Side-chain changes in a minibinder against N-alpha-acetyltransferase 40

The target, N-alpha-acetyltransferase 40 from Pleurocapsales: MTFKDNEILEIATDEKVWLISIKPCDKERDGQFIRELTRENFYDYFTRTIGWNEERHREEPKFPERYLMLFSESDCIGFLSLREQPNGLYLETLQLLQQYRGHGIGMALMRIVEEVARKKAKDRIQLRVFKDNPVQSLYHRIGFKVIEDRGWCILMEKVLKVA

The starting design, a 90-residue helical minibinder: MEKEKIEEIIEELKEDVEEEADGDEEMYEKVAEKLDEVGEKYIEALEEKSYKEVLDEMELEAMKVVAKYFSADDTMRLYNALSEIIDEYL

Folding the sequences together gives this model.
């Protein structure tokens, strides 16, 4: 069981309480949002490192079931994907629209990812970050450590304490 | 020994690429052919470079091939798979 669909998350930040709905990805409803936000966030990182294929990026997602969409009321504000590993969770992606960054939502979502890992009896969370991406500082702040650095991309891990 | 490990890394990556291609045989065949070329290049590079140097460079070159044929999210999923494969052959 992954991150629960149709769940409403109450996220208290410095500015206000956000109500964020989690919905399964619908390829037709959400495909353009995923493609546009991913291009906005990652095109420059890919082109500086391993390259970018615009034609493939314009295609509909092959695996829409991998994504959970994040909504504030009726507005899509982002999406995420988690993959289970034998002993951990791998955060494949977590993206928010620019106007929803810097409000504590990302940090609150990461705390929820930790709760999901514990409920699934996983003892760690892993993710990959482009080396120059400033989001690293958020992950360091919440307890992730670099465990692998291959030059262009790093693997970060947070070991969860036994509850 | 090292040649065989490189061959196995490439073959395991091709298995993951085939799954990610999800029945697109034409794309899979193109990617697999280019990955075989990467493997051959880096087997030859063992004459001049250490195994670690070869694996690091091969990883990057293999991912450049993958990125030409997959979306960003699928590419990074395949990168995670390749990294795990390489760890097994260190």
């Amino acid at each position: 069981m992954t991150f629960k669909d149709n769940e409403i998350l109450e996220i208290a930040t410095d500015e206000k309480v956000w109500l964020i709905s989690i919905k399964p990805c619908d390829k037709e409803r959400d495909g353009q949002f995923i493609r546009e936000l991913t291009r906005e966030n990652f095109y420059d990182y890919f082109t500086r490192t391993i390259g970018w294929n615009e034609e493939r990026h314009r295609e509909e997602p092959k695996f829409p079931e991998r994504y959970l969409m994040l909504f504030s009321e009726s507005d899509c504000i982002g999406f995420l994907s988690l993959r289970e590993q034998p002993n951990g969770l791998y955060l494949e992606t977590l993206q928010l629209l620019q106007q929803y960054r810097g409000h504590g939502i990302g940090m609150a979502l990461m705390r929820i990812v930790e709760e999901v890992a514990r409920k699934k009896a996983k003892d760690r969370i892993q993710l990959r970050v482009f080396k120059d991406n400033p989001v690293q500082s958020l992950y360091h702040r919440i307890g992730f450590k670099v465990i692998e650095d291959r030059g262009w991309c790093i693997l970060m891990e947070k070991v969860l304490k036994v509850a | 020994m090292e040649k065989e490990k490189i061959e196995e890394i490439i073959e395991e990556l091709k298995e993951d690429v085939e799954e990610e291609a999800d029945g697109d045989e034409e794309m899979y065949e193109k990617v697999a052919e280019k990955l075989d070329e990467v493997g051959e290049k880096y087997i030859e590079a063992l004459e001049e470079k250490s195994y670690k140097e070869v694996l690091d460079e091969m990883e990057l070159e293999a991912m450049k091939v993958v990125a030409k044929y997959f979306s960003a999210d699928d590419t990074m999923r395949l990168y995670n798979a390749l990294s795990e494969i390489i760890d097994e052959y260190l």

The site had a hydrophobic patch formed by target F46, I50, W52 and W152, bordered by the arginines R56, R66, R83, R128 and R150 and the acids E92 and E148. The binder met it mainly through helices 3 and 4. Nothing here was measured in the laboratory: every structure and outcome came from a prediction model. All mutations were in the binder, and each step was made on, and compared with, the running best.

Step 1. E19K reversed the charge of a helix 1 residue that only grazed target F63. Predicted binding was unchanged, and the starting design remained the running best. The lysine grazed F63 too, so this position probably lay too far out for its charge to matter.

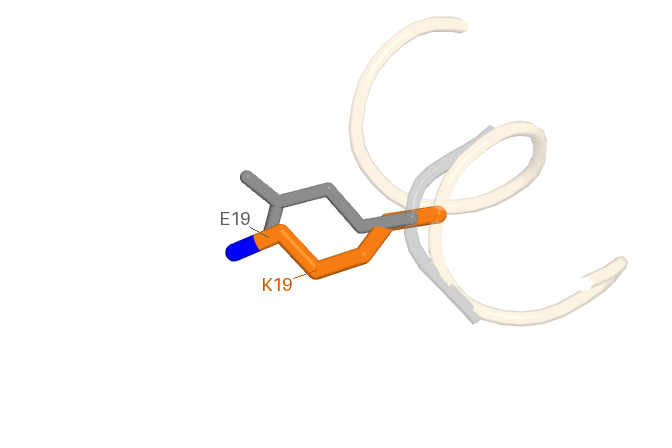
E19K, with no target residue near enough to draw; in the close-ups the old side chain is gray, the new one orange and target residues blue. These views use one predicted model apiece and draw its polar contacts as dashes; the discussion ignores those that don't recur across predictions.

Step 2. M27I+M63L+A67V altered three hydrophobic residues: M27 in helix 2 had rested on target R56, and M63 and A67 in helix 3 on target I50. The set was predicted to be neutral and was not kept. L63 added target W152 and V67 added G51, but I27 nearly lost touch with R56, and binder N80 lost its hydrogen bond to target R128. The gains and losses may have cancelled.

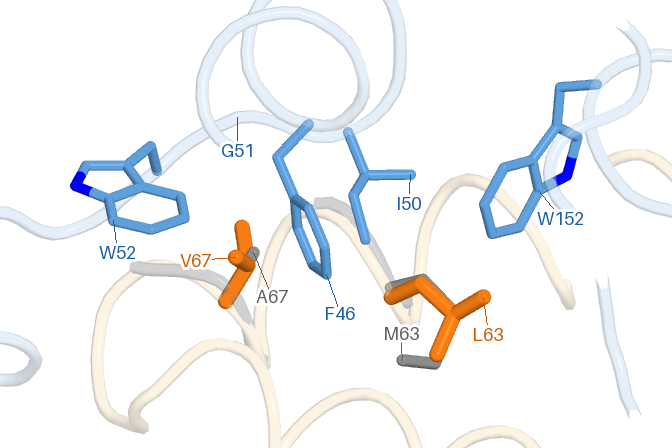
A67V and M63L beside target F46, I50, G51, W52 and W152.

Step 3. E59D+D74E+R77H changed three charged residues. E59 in helix 3 had formed a salt bridge with target R150, and D74 in helix 4 one with R66. R77 had paired with target E92 while lying close to the like charges of R66 and R83. The modelled interface improved, and this became the running best. D59 kept its salt bridge and added a hydrogen bond to target W152, E74 paired with R56, and H77 hydrogen-bonded to both R66 and E92. A mostly uncharged histidine plausibly relieved repulsion between arginines, although no mutation was tested alone.

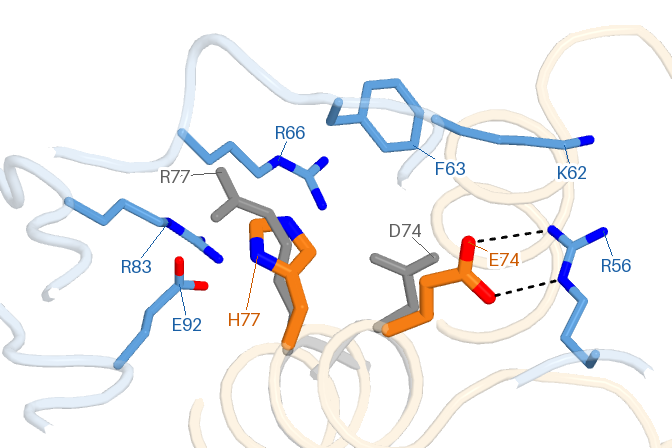
R77H and D74E with target R56, K62, F63, R66, R83 and E92.

Step 4. In K68Y+D73I+I86G, the backbone of K68 in helix 3 had bonded to target N53; in helix 4, D73 had hydrogen-bonded to target Y67 and I86 had leaned on R150. Predicted binding was greatly reduced, and the mutations were dropped. Y68 retained the backbone bond and I73 reached target T38 and E60, but G86 made no lasting contact and the binder shifted on the target. Glycine removes a side chain and tends to destabilize helices, making it a plausible but unproven culprit.

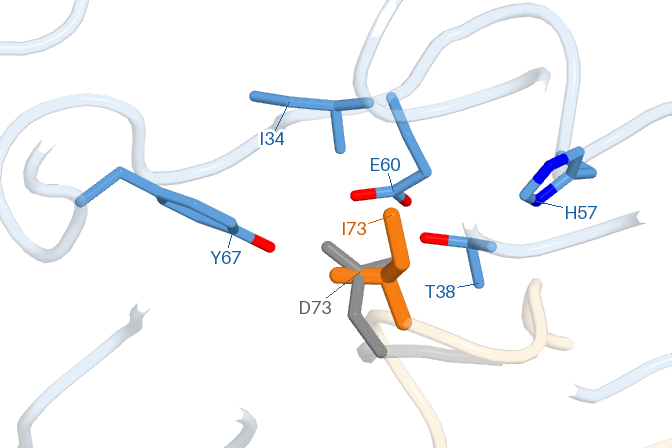
D73I among target I34, T38, H57, E60 and Y67.

Step 5. E20M+M63F+Y79D touched three helices. E20 had contacted target F63 and formed a salt bridge with R66, M63 had covered I50 and W152, and Y79 in helix 4 had lain against R128, W152 and C153. The combination was predicted to be strongly deleterious and was discarded. D79 gained salt bridges to target R128 and R150 but left W152, binder F63 left target I50, and M20 could not pair with R66. Binder L60 and K64 also lost their packing, suggesting that new charge pairs could not replace coverage of the hydrophobic patch.

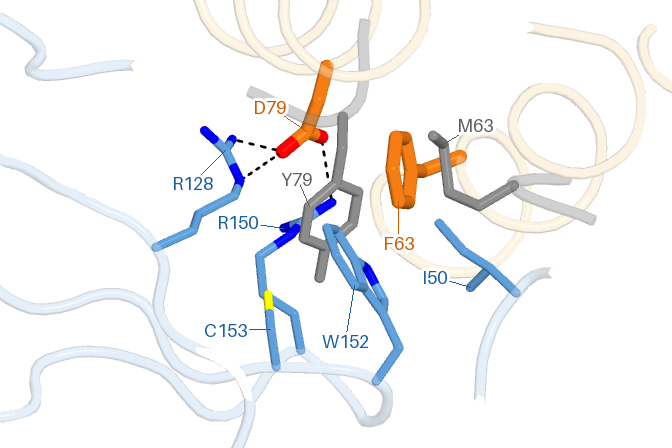
Y79D and M63F near target I50, R128, R150, W152 and C153.

Step 6. T75Y+H77F+Y79F placed three aromatic residues on helix 4. T75 had touched target F46, H77 had hydrogen-bonded to R66 and E92, and Y79 had contacted R128, W152 and C153. The variant was inferior by the score, so the running best stood. Y75 extended to target I50 and G51, and F79 kept the tyrosine's partners. F77 fitted against R66 and E92 but could not hydrogen-bond to them, and leaving those charged groups beside a nonpolar ring may have been costly.

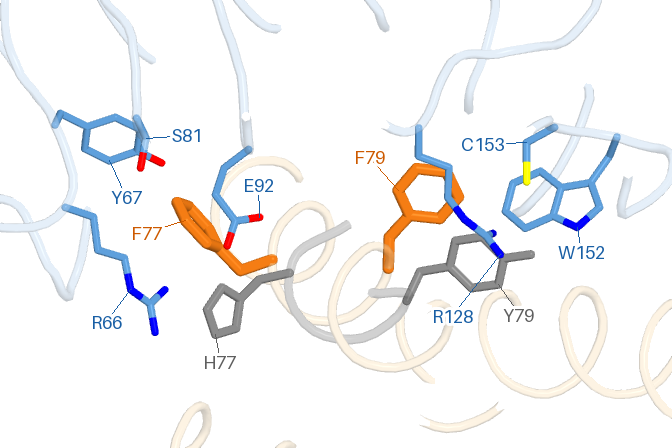
H77F and Y79F with target R66, Y67, S81, E92, R128, W152 and C153.

Step 7. M63V+A67M+N80W shrank one side chain and enlarged two. M63 had contacted target I50 and W152, A67 had touched I50, and N80 in helix 4 had rested on Y90. These mutations were predicted to impair binding and were not carried forward. M67 spread over target F46, I50, G51 and W52, and W80 added R83. However, V63 no longer reached W152, and binder D59 lost its hydrogen bond to that tryptophan. Weaker engagement of W152 may have outweighed the added bulk.

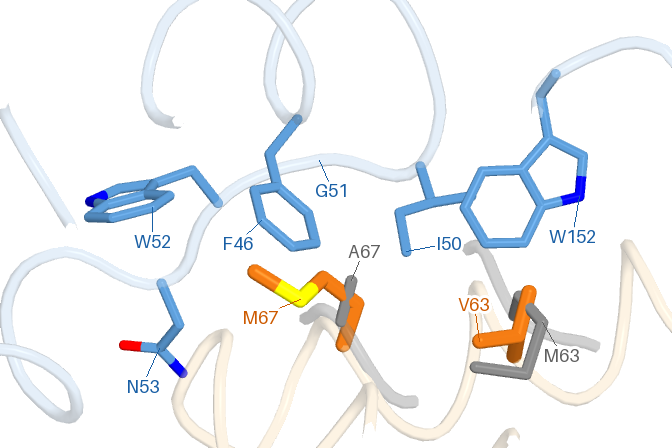
A67M and M63V against target F46, I50, G51, W52, N53 and W152.

Step 8. E84M replaced a helix 4 glutamate that had hydrogen-bonded to target Q85. It was predicted to be neutral and was left out. Methionine packed against Q85 instead, which suggested that the hydrogen bond contributed little.

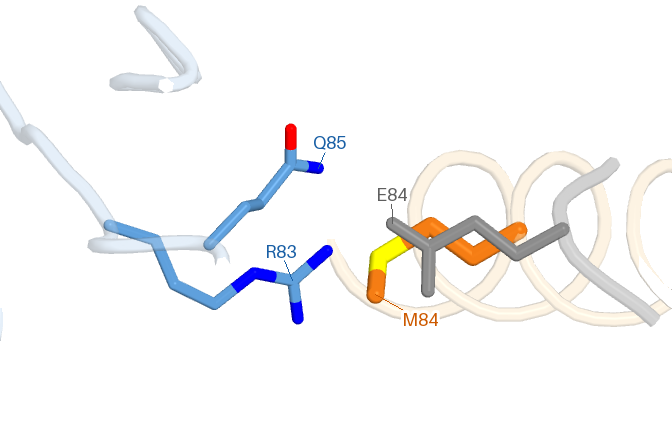
E84M next to target R83 and Q85.

Step 9. E84D shortened the same glutamate, the partner of target Q85, while preserving its charge. Predicted binding was again unchanged, as was the running best. D84 formed a salt bridge with target R83. With three side chains faring alike, position 84 appeared permissive.

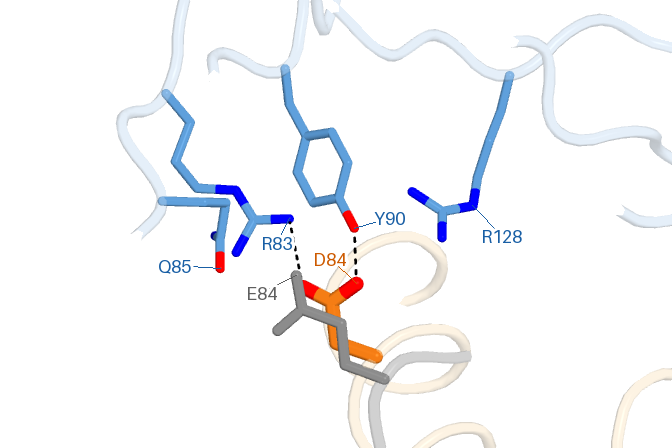
E84D with target R83, Q85, Y90 and R128.

Step 10. Y79M exchanged the ring that lay against target R128, W152 and C153 for a flexible, nonpolar chain. The mutation was predicted to be beneficial and joined the running best. M79 still packed against R128 and W152 and gained a backbone hydrogen bond with R128. Binder D59 now also paired with R128, and binder K52 engaged target E148 and the D149 backbone. As the only mutation, Y79M earned the credit, perhaps because a slimmer chain let the surrounding polar groups settle together.

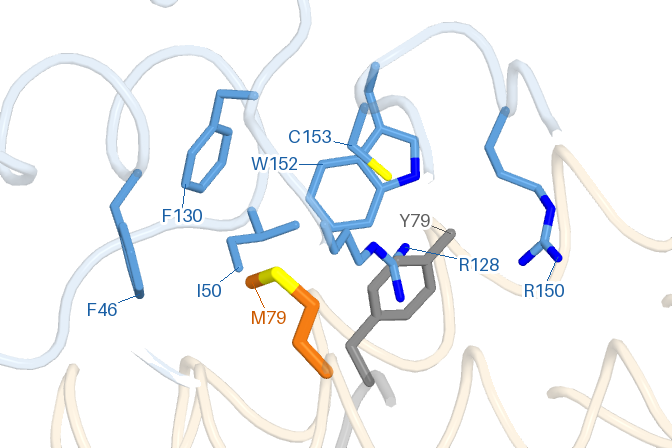
Y79M among target F46, I50, R128, F130, R150, W152 and C153.

Step 11. In L60F+A72P+D87E, L60 in helix 3 had touched target W152, A72 at the start of helix 4 had touched F46 and W52, and D87 had lacked a steady partner. The modelled interface neither improved nor deteriorated, and the set was not kept. F60 added target T49 and I50, P72 added H57, and E87 brushed R150 and L155. Binder D73 lost its hydrogen bond to target Y67, possibly offsetting the extra packing.

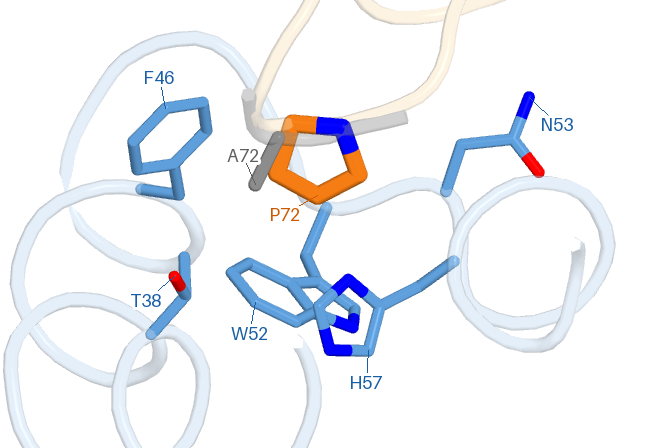
A72P beside target T38, F46, W52, N53 and H57.

Step 12. D56N removed a charge from helix 3, where D56 had rested on target R150 close to the like charge of E148. Predicted binding stayed level, and D56 was retained. N56 kept the R150 contact, while binder K52 lost its bond to the target D149 backbone. Any repulsion from E148 was probably mild or balanced by the nearby arginine.

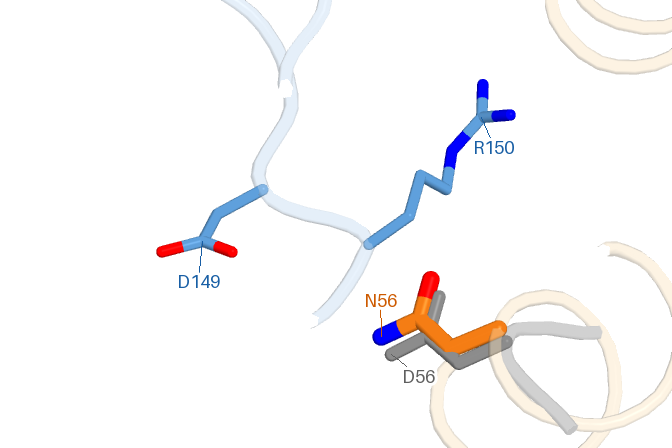
D56N near target D149 and R150.

Step 13. E19Y+M79V+S83E changed E19, which had skimmed target F63; M79, which had engaged R128 and W152; and S83 in helix 4, which had hydrogen-bonded to R128 and touched L155. The modelled interface deteriorated, and the running best was retained. Y19 settled against F63, but V79 lost the backbone bond with R128. E83 paired with R128 at the price of approaching target E148, and binder K52 lost its links to E148 and D149. Crowded negative charge and the shorter, branched valine could each have contributed.

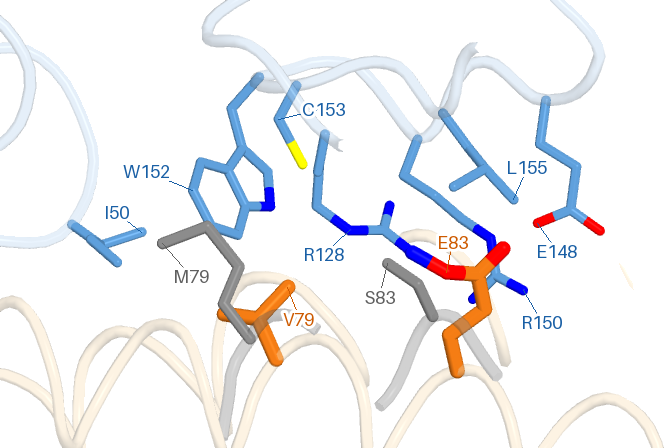
S83E and M79V with target I50, R128, E148, R150, W152, C153 and L155.

Step 14. A72P+D73L+D87E altered helix 4, where A72 had contacted target F46 and W52, D73 had hydrogen-bonded to Y67, and D87 had made no stable contact. The variant was superior by the score and became the running best. P72 added target H57, L73 nestled against I34, T38 and P61, and E87 remained peripheral. Step 11 had included A72P and D87E without a net gain, pointing to the new hydrophobic contacts of L73, although L60F had also been present there. The isoleucine at 73 in step 4 had come with other mutations and had not packed against I34 or P61.

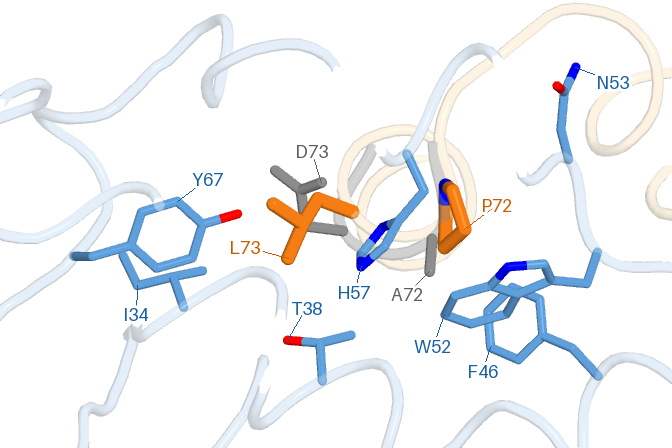
A72P and D73L among target I34, T38, F46, W52, N53, H57 and Y67.

Step 15. P72Y+H77R+E87D replaced the proline on target F46, W52 and H57, the histidine bonded to R66 and E92, and the glutamate that brushed I147, R150 and L155. Predicted binding was sharply reduced, and the mutations were rejected. Y72 gained target T38 but lost H57, R77 paired with E92 but again faced R66 and R83, and D87 lay near the like charge of E148. The binder also shifted position. Renewed repulsion at 77 would agree with step 3, though a bulky ring at 72 might also have displaced the helix.

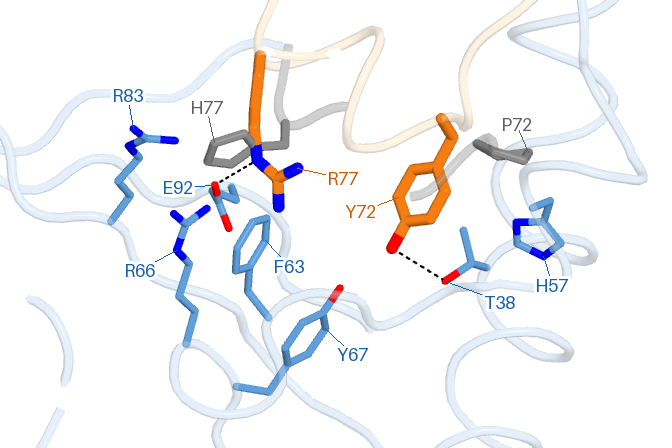
P72Y and H77R with target T38, H57, F63, R66, Y67, R83 and E92.

The overall best came from step 14 and carried E59D+A72P+D73L+D74E+H77 in place of R77, together with Y79M+D87E. It was far superior to the starting design by the score, and its interface was predicted with confidence.

The final design: MEKEKIEEIIEELKEDVEEEADGDEEMYEKVAEKLDEVGEKYIEALEEKSYKEVLDEMDLEAMKVVAKYFSPLETMHLMNALSEIIEEYL

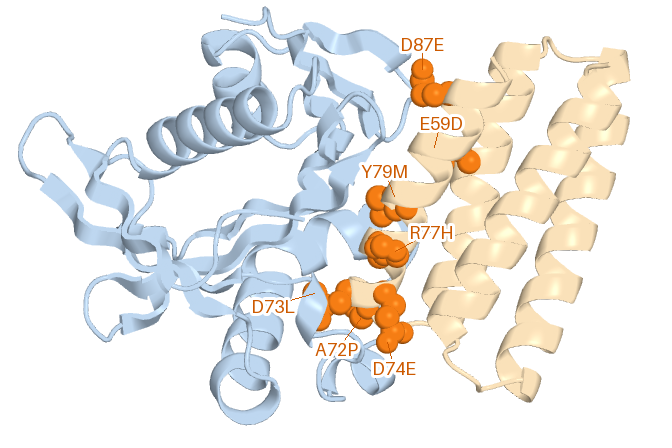
The final complex, with the target pale blue, the binder pale orange and side chains that differ from the start as orange spheres.

The predictions favored continuous nonpolar coverage of target F46, I50, W52 and W152 by binder L60, M63, A67, P72, M76 and M79, extended by L73 toward target I34 and P61. Methionine at 79 had the clearest support, since it was tested alone. Around that core, they favored a short acid at 59 for target R128, R150 and W152, a histidine at 77 bonding to R66 and E92, and a small polar residue at 83 beside R128. Positions 19, 56 and 84 tolerated the single mutations tried. The changes to avoid, all inferred from combined mutations, were arginine or phenylalanine at 77, aspartate or valine at 79, glutamate at 83, glycine at 86, and residues at 63 that gave up contact with target I50 or W152.